User: The target is a PilZ domain-containing protein from unclassified Candidatus Omnitrophota, possibly a single domain of it: MSEKRKFMRFDVAVEVEYMVPGNSAPIEGISVTRNLSREGMQITVNSKLVPGTELEIKLRIPEDVAPVYAKGDLVWVEKSEVKTESASGIKFTQMSPFDRNRILDHVYKEWVEQQIGQNTNAPRNK

The starting binder is a nanobody: QVQLQESGGGLVQAGGSLRLSCAASERTFSTAPMGWFRQGPGKEREFAAAINWNSGSTYYADSVKGRFTISRDNDKNTVYLQMNSLKPDDTAVYYCAASKSILLRRFVSPENIDYWGQGTQVTVSS

Predicted structure:
């Protein structure tokens, strides 16, 4: 496996569920990744969330039967006084190496397919 | 596919207690919630309680909050509903339920439930 592929980040849309664990009224939602790598993702989240919040995460890779389950930390949230949802960066903190490779394989596959379809854009590193 | 089997129903006097159990057929759960719905005579099936399997976060309908406690036993793939201070209005068929979504607040709607048990009757006499 190429070392370069281990760090690939690409504009890939994957359906995401996120939840902040709690005893009474958890903050949760559905989002789609703006970009994705084996280390993290950018999604929109509830604007009330603040950096440092721990999340439970479910990612649905389209070609896979089983979803990816993970925990992550909210690293940054774009401020907005008027939006109920804000762009955010999430770092995966608990995810098996197998599942990290599933994400990497999907990201690489999408990048390759874009190259074949006449677009030569290189994958982004974050 | 998950199969759910309820037990523990029966006849109890008002003010009494009952403990329901729901065994799931598979040892590996997603991080998705499991819980209980109930359907009283002439009523729609309604949410009672849910628990997120991984985090242990719980959510209760207002009508049972403080009287019912949901819990889990990972070793037995089993969820329990401890029902205290029972009232005649608690008379219903109680259904175990499970969802593929990790979102606890979405669990309250029957249409979001992926797996149902066959139900167990609870009758509370005055």

Where do they meet?

Advisor: The site spans target strands carrying Glu17, Met19, Glu28, Ile30, Glu56, Lys58 and Tyr69, plus nearby loops. The nanobody makes most of its starting contacts through CDR3 residues 100 to 106. Numbering runs sequentially along each chain, not by an antibody scheme. All structures and binding changes here are computed, and none is confirmed by measurement.

User: What does Leu103Ser do to the binder?

Advisor: Computed binding goes down sharply. Leu103 rests against target Glu17, Glu28, Gly29 and Ile30, and serine is probably too short to cover that patch. The candidate has no reliable modelled pose, so its new contacts are unknown.

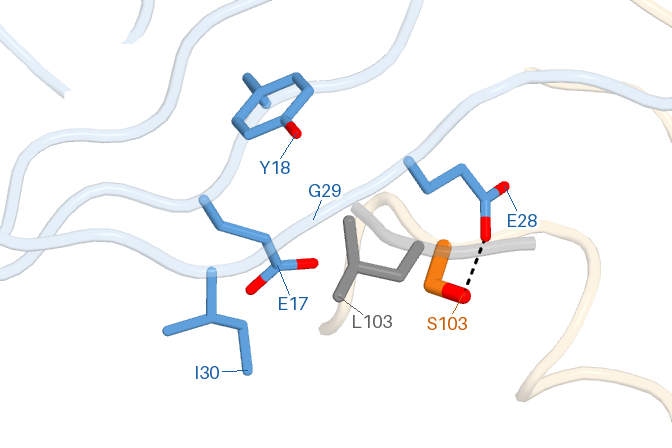
Leu103Ser beside target Glu17 and Ile30, with the old side chain gray, the new one orange and target residues blue. The close-ups each come from a single predicted structure, whose polar contacts are dashed; only those that persist from model to model count as bonds in the text.

User: And Ser101Tyr?

Advisor: The predicted effect is strongly negative. Ser101 hydrogen-bonds to target Glu17, while the tyrosine cannot be placed with confidence. Both carry a hydroxyl, but a bulky ring probably cannot deliver it to the same spot.

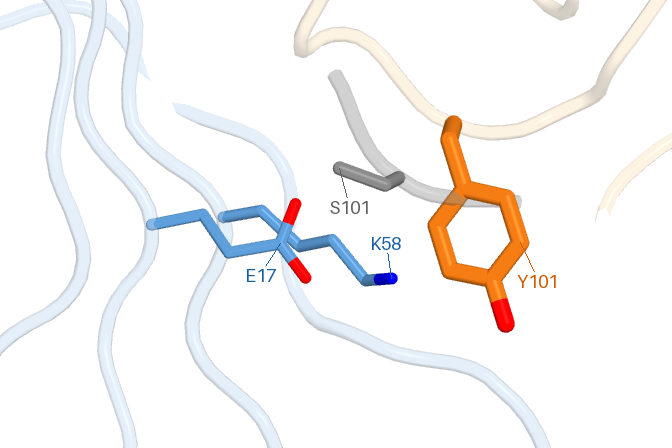
Ser101Tyr with target Glu17 and Lys58.

User: What about Leu103Phe?

Advisor: Predicted affinity is much lower, and the binding geometry becomes uncertain. Phenylalanine is hydrophobic like leucine, so its rigid ring may be the wrong shape for the surface along target Glu28 to Ile30.

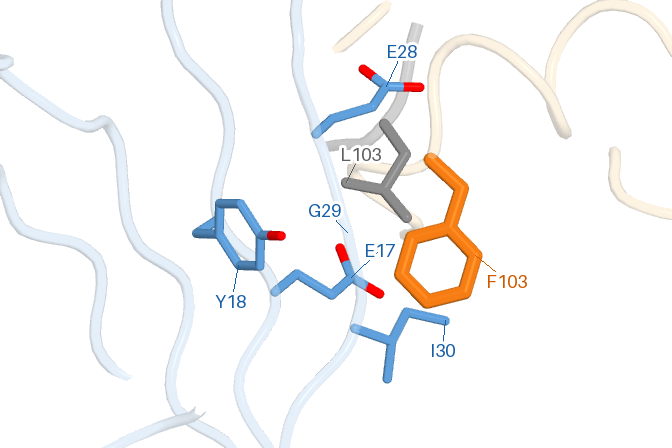
Leu103Phe laid onto the earlier pose, near target Glu28, Gly29 and Ile30.

User: How does Leu104Lys fare?

Advisor: It is predicted to be very harmful. Leu104 lies against target Pro26, and its backbone hydrogen-bonds to target Glu28. No dependable pose emerges with lysine, whose charge may unsettle the nonpolar contact and the backbone bond beside it.

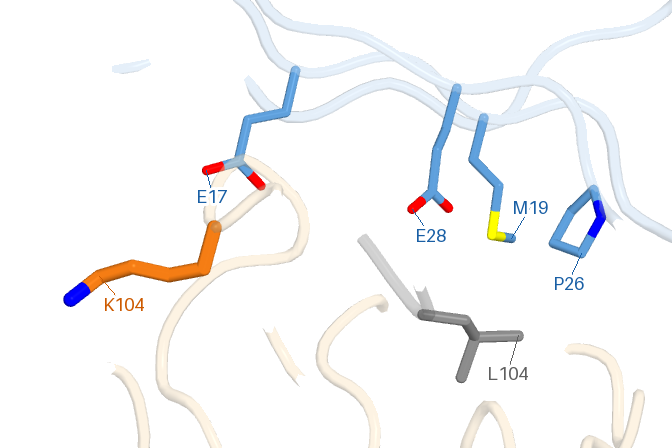
Leu104Lys overlaid on the earlier pose, with target Met19, Pro26 and Glu28.

User: What happens with Leu103Lys?

Advisor: Predicted binding is greatly reduced. Leucine's neighbours include the acidic target residues Glu17 and Glu28, yet lysine finds no convincing position. Positive charge alone apparently does not replace leucine's packing.

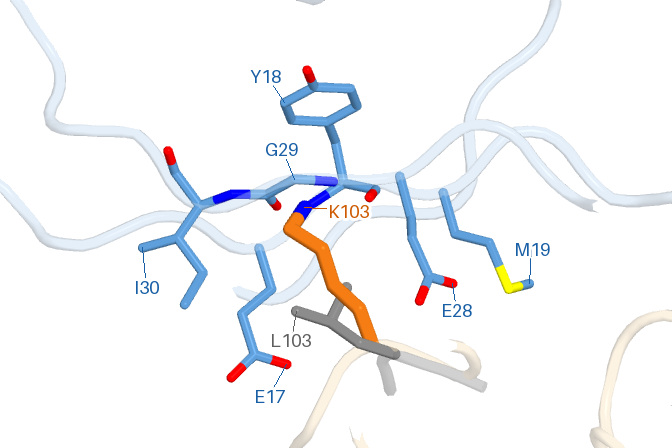
Leu103Lys on the earlier pose, near target Glu17, Glu28 and Ile30.

User: And Arg106Gln?

Advisor: Computed binding goes far down. Arg106 leans on target Ile30, probably through the nonpolar part of its long side chain. Glutamine is shorter and uncharged, and without a trustworthy pose either difference could be responsible.

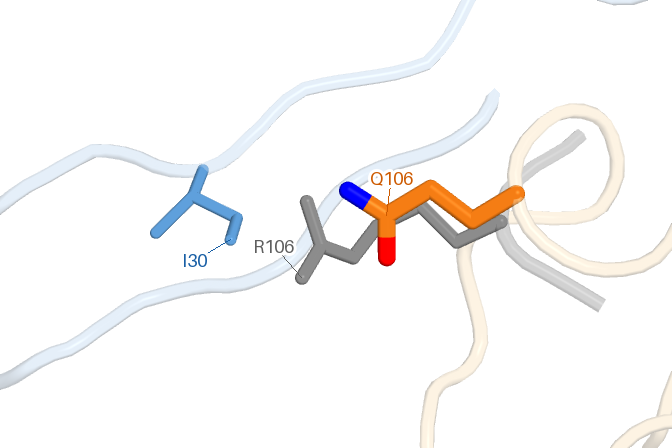
Arg106Gln beside target Ile30.

User: What does the pair Tyr59Arg/Leu103Lys do?

Advisor: Its predicted effect is strongly negative, so the starting sequence remains the working design. Tyr59 in CDR2 only grazes target Ser24, Leu103 covers the patch around target Gly29, and neither replacement is reliably placed. Leu103Lys alone already has a large predicted cost, so this says little about Tyr59Arg.

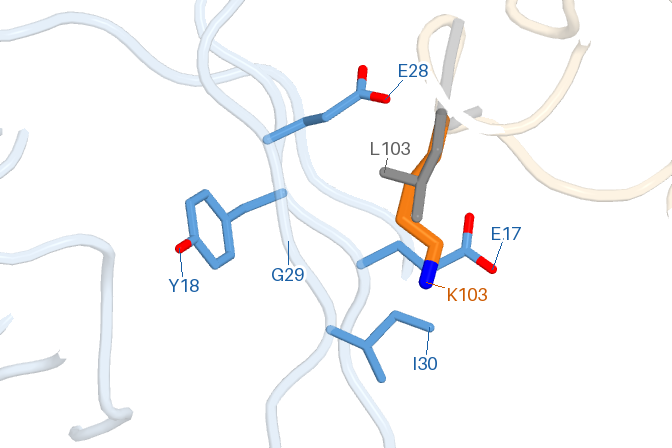
The pair's Leu103Lys substitution on the earlier pose, with target Glu17, Glu28 and Ile30.

User: How about Asn54Tyr/Leu103Arg?

Advisor: Predicted binding is improved, and this candidate becomes the working design. In CDR2, Asn54 hardly reaches target Glu56 and Lys71, whereas Tyr54 hydrogen-bonds to the backbone of target Tyr69 and Gln94 and packs against target Tyr69 and Ala70. Arg103 keeps leucine's contact with target Glu28, Gly29 and Ile30 and forms a salt bridge with target Glu17. Its flat guanidinium group may combine packing and charge pairing in a way lysine cannot.

Elsewhere, binder Asn52 and Ser57 gain hydrogen bonds to target Glu56, and binder Ile102 meets target Met19. Binder Ser30 loses its packing on target Tyr69, as does binder Leu104 on target Pro26. Because the substitutions arrive together, neither can take the credit alone.

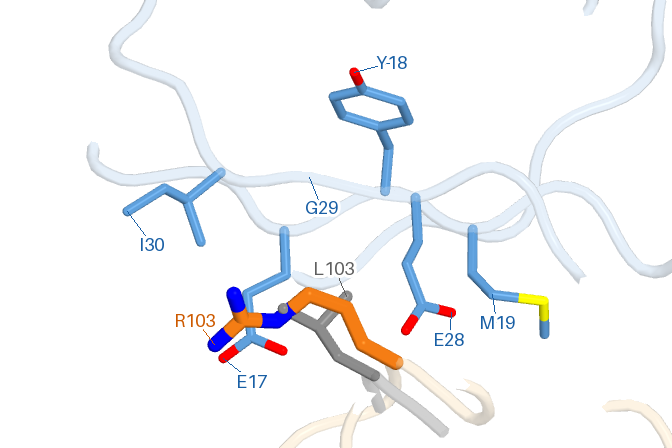
Leu103Arg with target Glu17, Glu28, Gly29 and Ile30.

User: What does Ser30Ala/Ser101Gly do from there?

Advisor: Predicted affinity is much lower. Ser30 in CDR1 only brushes target Lys58 and Tyr69, while Ser101 hydrogen-bonds to target Glu17. The new arrangement is uncertain. Glycine removes a bonding hydroxyl and may loosen CDR3, making it the likelier cause, though the pair does not isolate it.

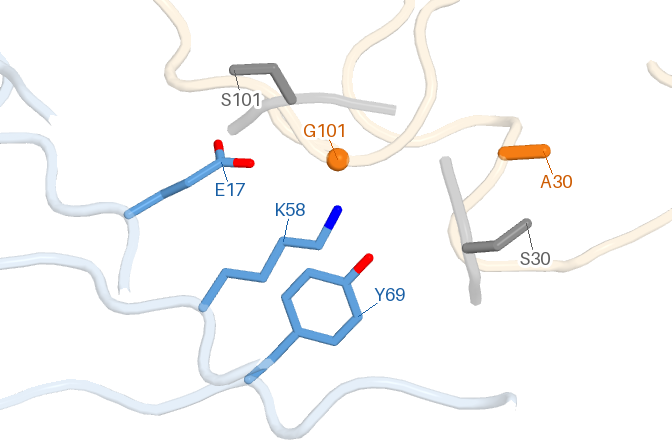
Ser30Ala/Ser101Gly laid onto the earlier pose, with target Glu17, Lys58 and Tyr69.

User: And Arg105Asn?

Advisor: It is predicted to be very harmful. Arg105 lies along target Pro26 and Glu28, and its backbone bonds to the latter. Asparagine gives no settled pose and is probably too short to preserve that packing.

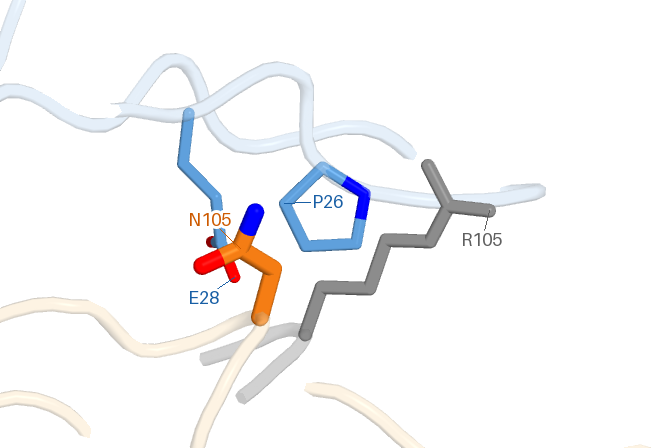
Arg105Asn on the earlier pose, beside target Pro26 and Glu28.

User: What about Ser55Asn?

Advisor: Computed binding goes down steeply. Ser55 in CDR2 sits against target Glu56 and hydrogen-bonds to it. Asparagine can also donate a hydrogen bond, but may be too large for this spacing. Its own contacts are unresolved.

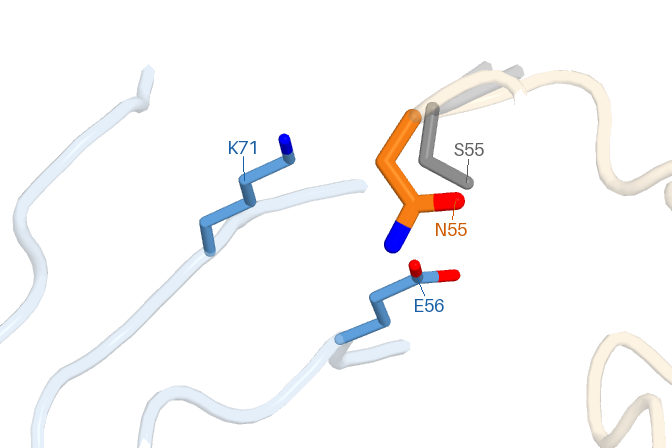
Ser55Asn overlaid on the earlier pose, with target Glu56 and Lys71.

User: How does Tyr54Val fare?

Advisor: The predicted effect is strongly negative. Valine, which cannot be confidently positioned, lacks the ring and hydroxyl available to Tyr54 for its contacts with target Tyr69, Ala70 and Gln94. This suggests that tyrosine matters in the working design, though it does not measure its advantage over the original asparagine.

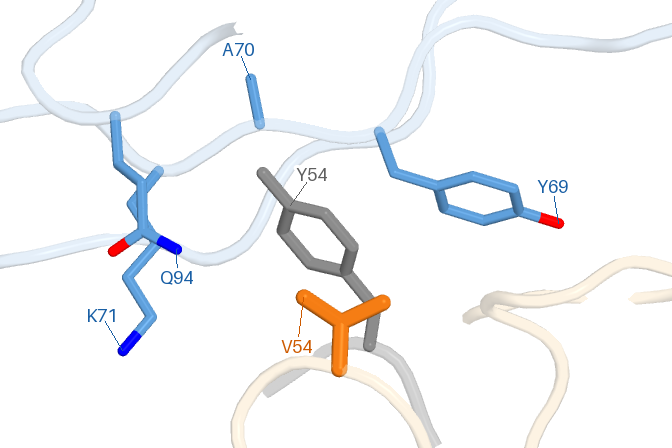
Tyr54Val on the earlier pose, with target Tyr69, Ala70, Lys71 and Gln94.

User: And Thr31Ile?

Advisor: Predicted affinity is much higher, and the substitution joins the working design. Threonine and isoleucine at this CDR1 position both only skim target Tyr69, so direct contact does not explain the gain. Nearby, binder Phe29 newly packs against target Ala66, which hints that isoleucine changes how the loop sits.

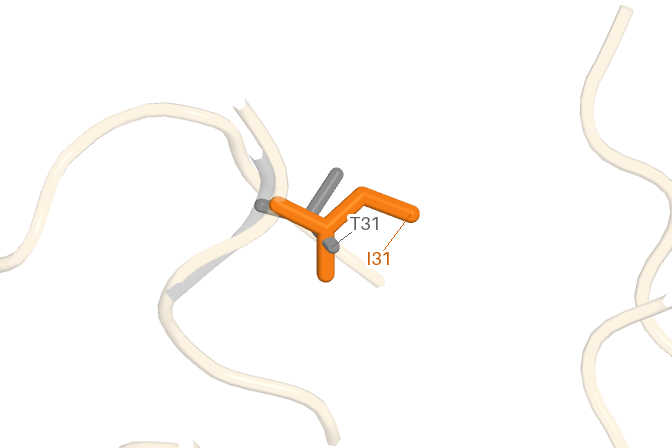
Thr31Ile, with no target residue close enough to draw.

User: What does Leu104Ser do?

Advisor: Predicted binding is greatly reduced. Leu104 now rests on target Met19 while keeping its backbone bond to target Glu28. Serine, like lysine earlier, leaves the pose in doubt, suggesting that this position needs nonpolar bulk as well as its backbone.

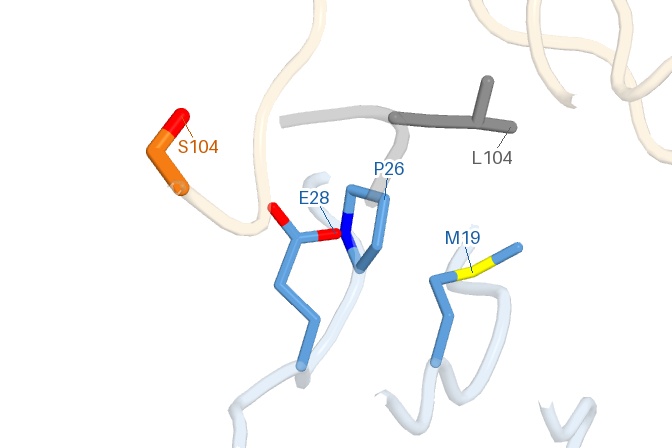
Leu104Ser laid onto the earlier pose, near target Met19, Pro26 and Glu28.

User: What about Ser101Tyr/Leu104Ile?

Advisor: Computed binding goes down sharply. Ser101's bond to target Glu17 and Leu104's contacts with target Met19 and Glu28 give way to an uncertain arrangement. Ser101Tyr alone is predicted to be very harmful in the starting sequence, so Leu104Ile cannot be judged from this pair.

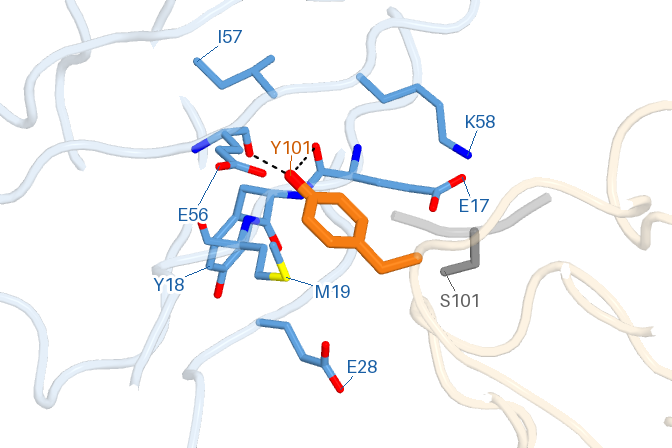
The pair's Ser101Tyr substitution, with target Glu17, Met19 and Lys58.

User: And Ser57Asn?

Advisor: Predicted affinity is far lower. Ser57 in CDR2 touches target Pro21 and hydrogen-bonds to target Glu56. Asparagine has no dependable placement, and as at position 55, a small hydroxyl seems to suit this carboxylate better than a larger amide.

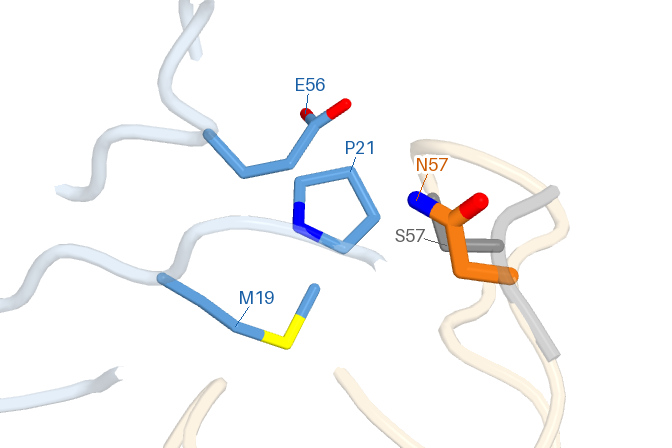
Ser57Asn with target Met19, Pro21 and Glu56.

User: What happens with Lys100Glu?

Advisor: The predicted effect is positive, and the substitution is carried forward. Either residue bonds to target Lys58 through its backbone, and binder Tyr59 loses a hydrogen bond to the backbone of target Ser24, so the contacts do not account for the gain. Replacing a positive charge with a negative one near target Lys58 plausibly eases repulsion, although no salt bridge appears.

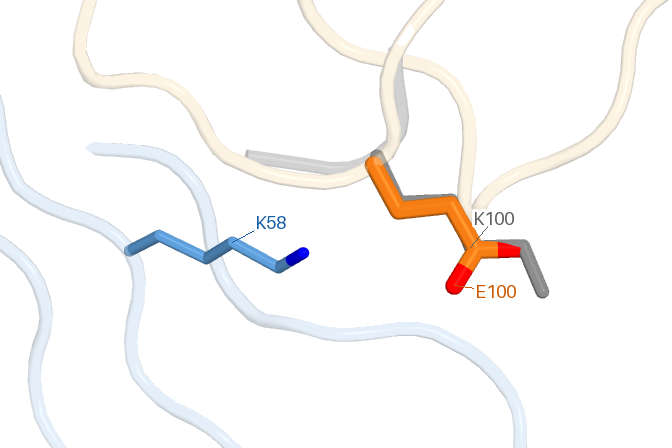
Lys100Glu beside target Lys58.

User: How does Pro33Ala fare?

Advisor: It is predicted to be helpful and enters the working design. Neither residue at this CDR1 position keeps a steady contact with the target. However, binder Ala32 gains packing against target Tyr69, and binder Ser57 renews its contact with target Pro21. Removing proline's backbone constraint may let the loop settle closer.

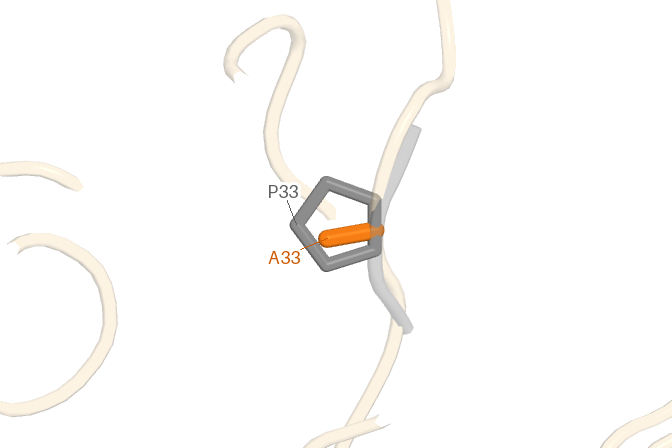
Pro33Ala, with no target residue near enough to show.

User: Which design comes out best overall?

Advisor: The one carrying Thr31Ile/Pro33Ala/Asn54Tyr/Lys100Glu/Leu103Arg. Its predicted binding is greatly improved over the start, and its interface is modelled with confidence.

Its sequence is: QVQLQESGGGLVQAGGSLRLSCAASERTFSIAAMGWFRQGPGKEREFAAAINWYSGSTYYADSVKGRFTISRDNDKNTVYLQMNSLKPDDTAVYYCAASESIRLRRFVSPENIDYWGQGTQVTVSS

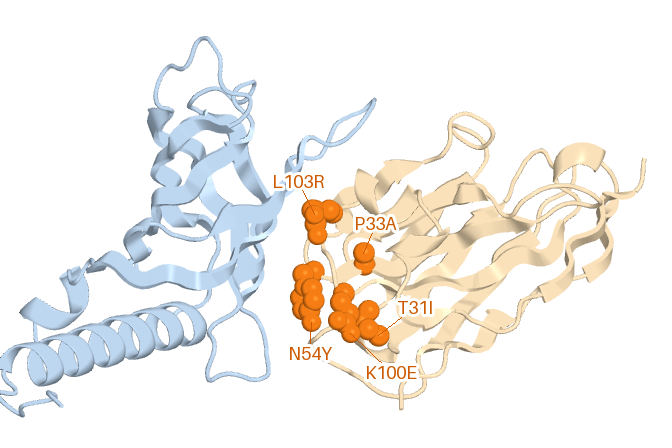
The whole final complex, with the target pale blue, the binder pale orange and side chains that differ from the start as orange spheres.

User: So what does this target want from a binder?

Advisor: The predictions favor a CDR3 whose backbone hydrogen-bonds to target Glu17, Glu28 and Lys58. Along that binder loop, they prefer glutamate to lysine at 100, a small hydroxyl at 101, leucine's nonpolar bulk at 104 and long arginines at 105 and 106. Ile102 packs broadly across the site but is never varied. Arg103 pairs with target Glu17 and is favored in combination with binder Tyr54.

In CDR2, they favor that tyrosine against target Tyr69, and serines at 55 and 57, which join binder Asn52 in bonding to target Glu56. In CDR1, Ile31 and Ala33 appear to act indirectly, helping their neighbours meet target Ala66 and Tyr69.

They argue against enlarging the hydrogen-bonding serines, shortening the side chains at 54 or 103 to 106, putting phenylalanine at 103, or placing lysine at 103 or 104 simply because target glutamates lie nearby.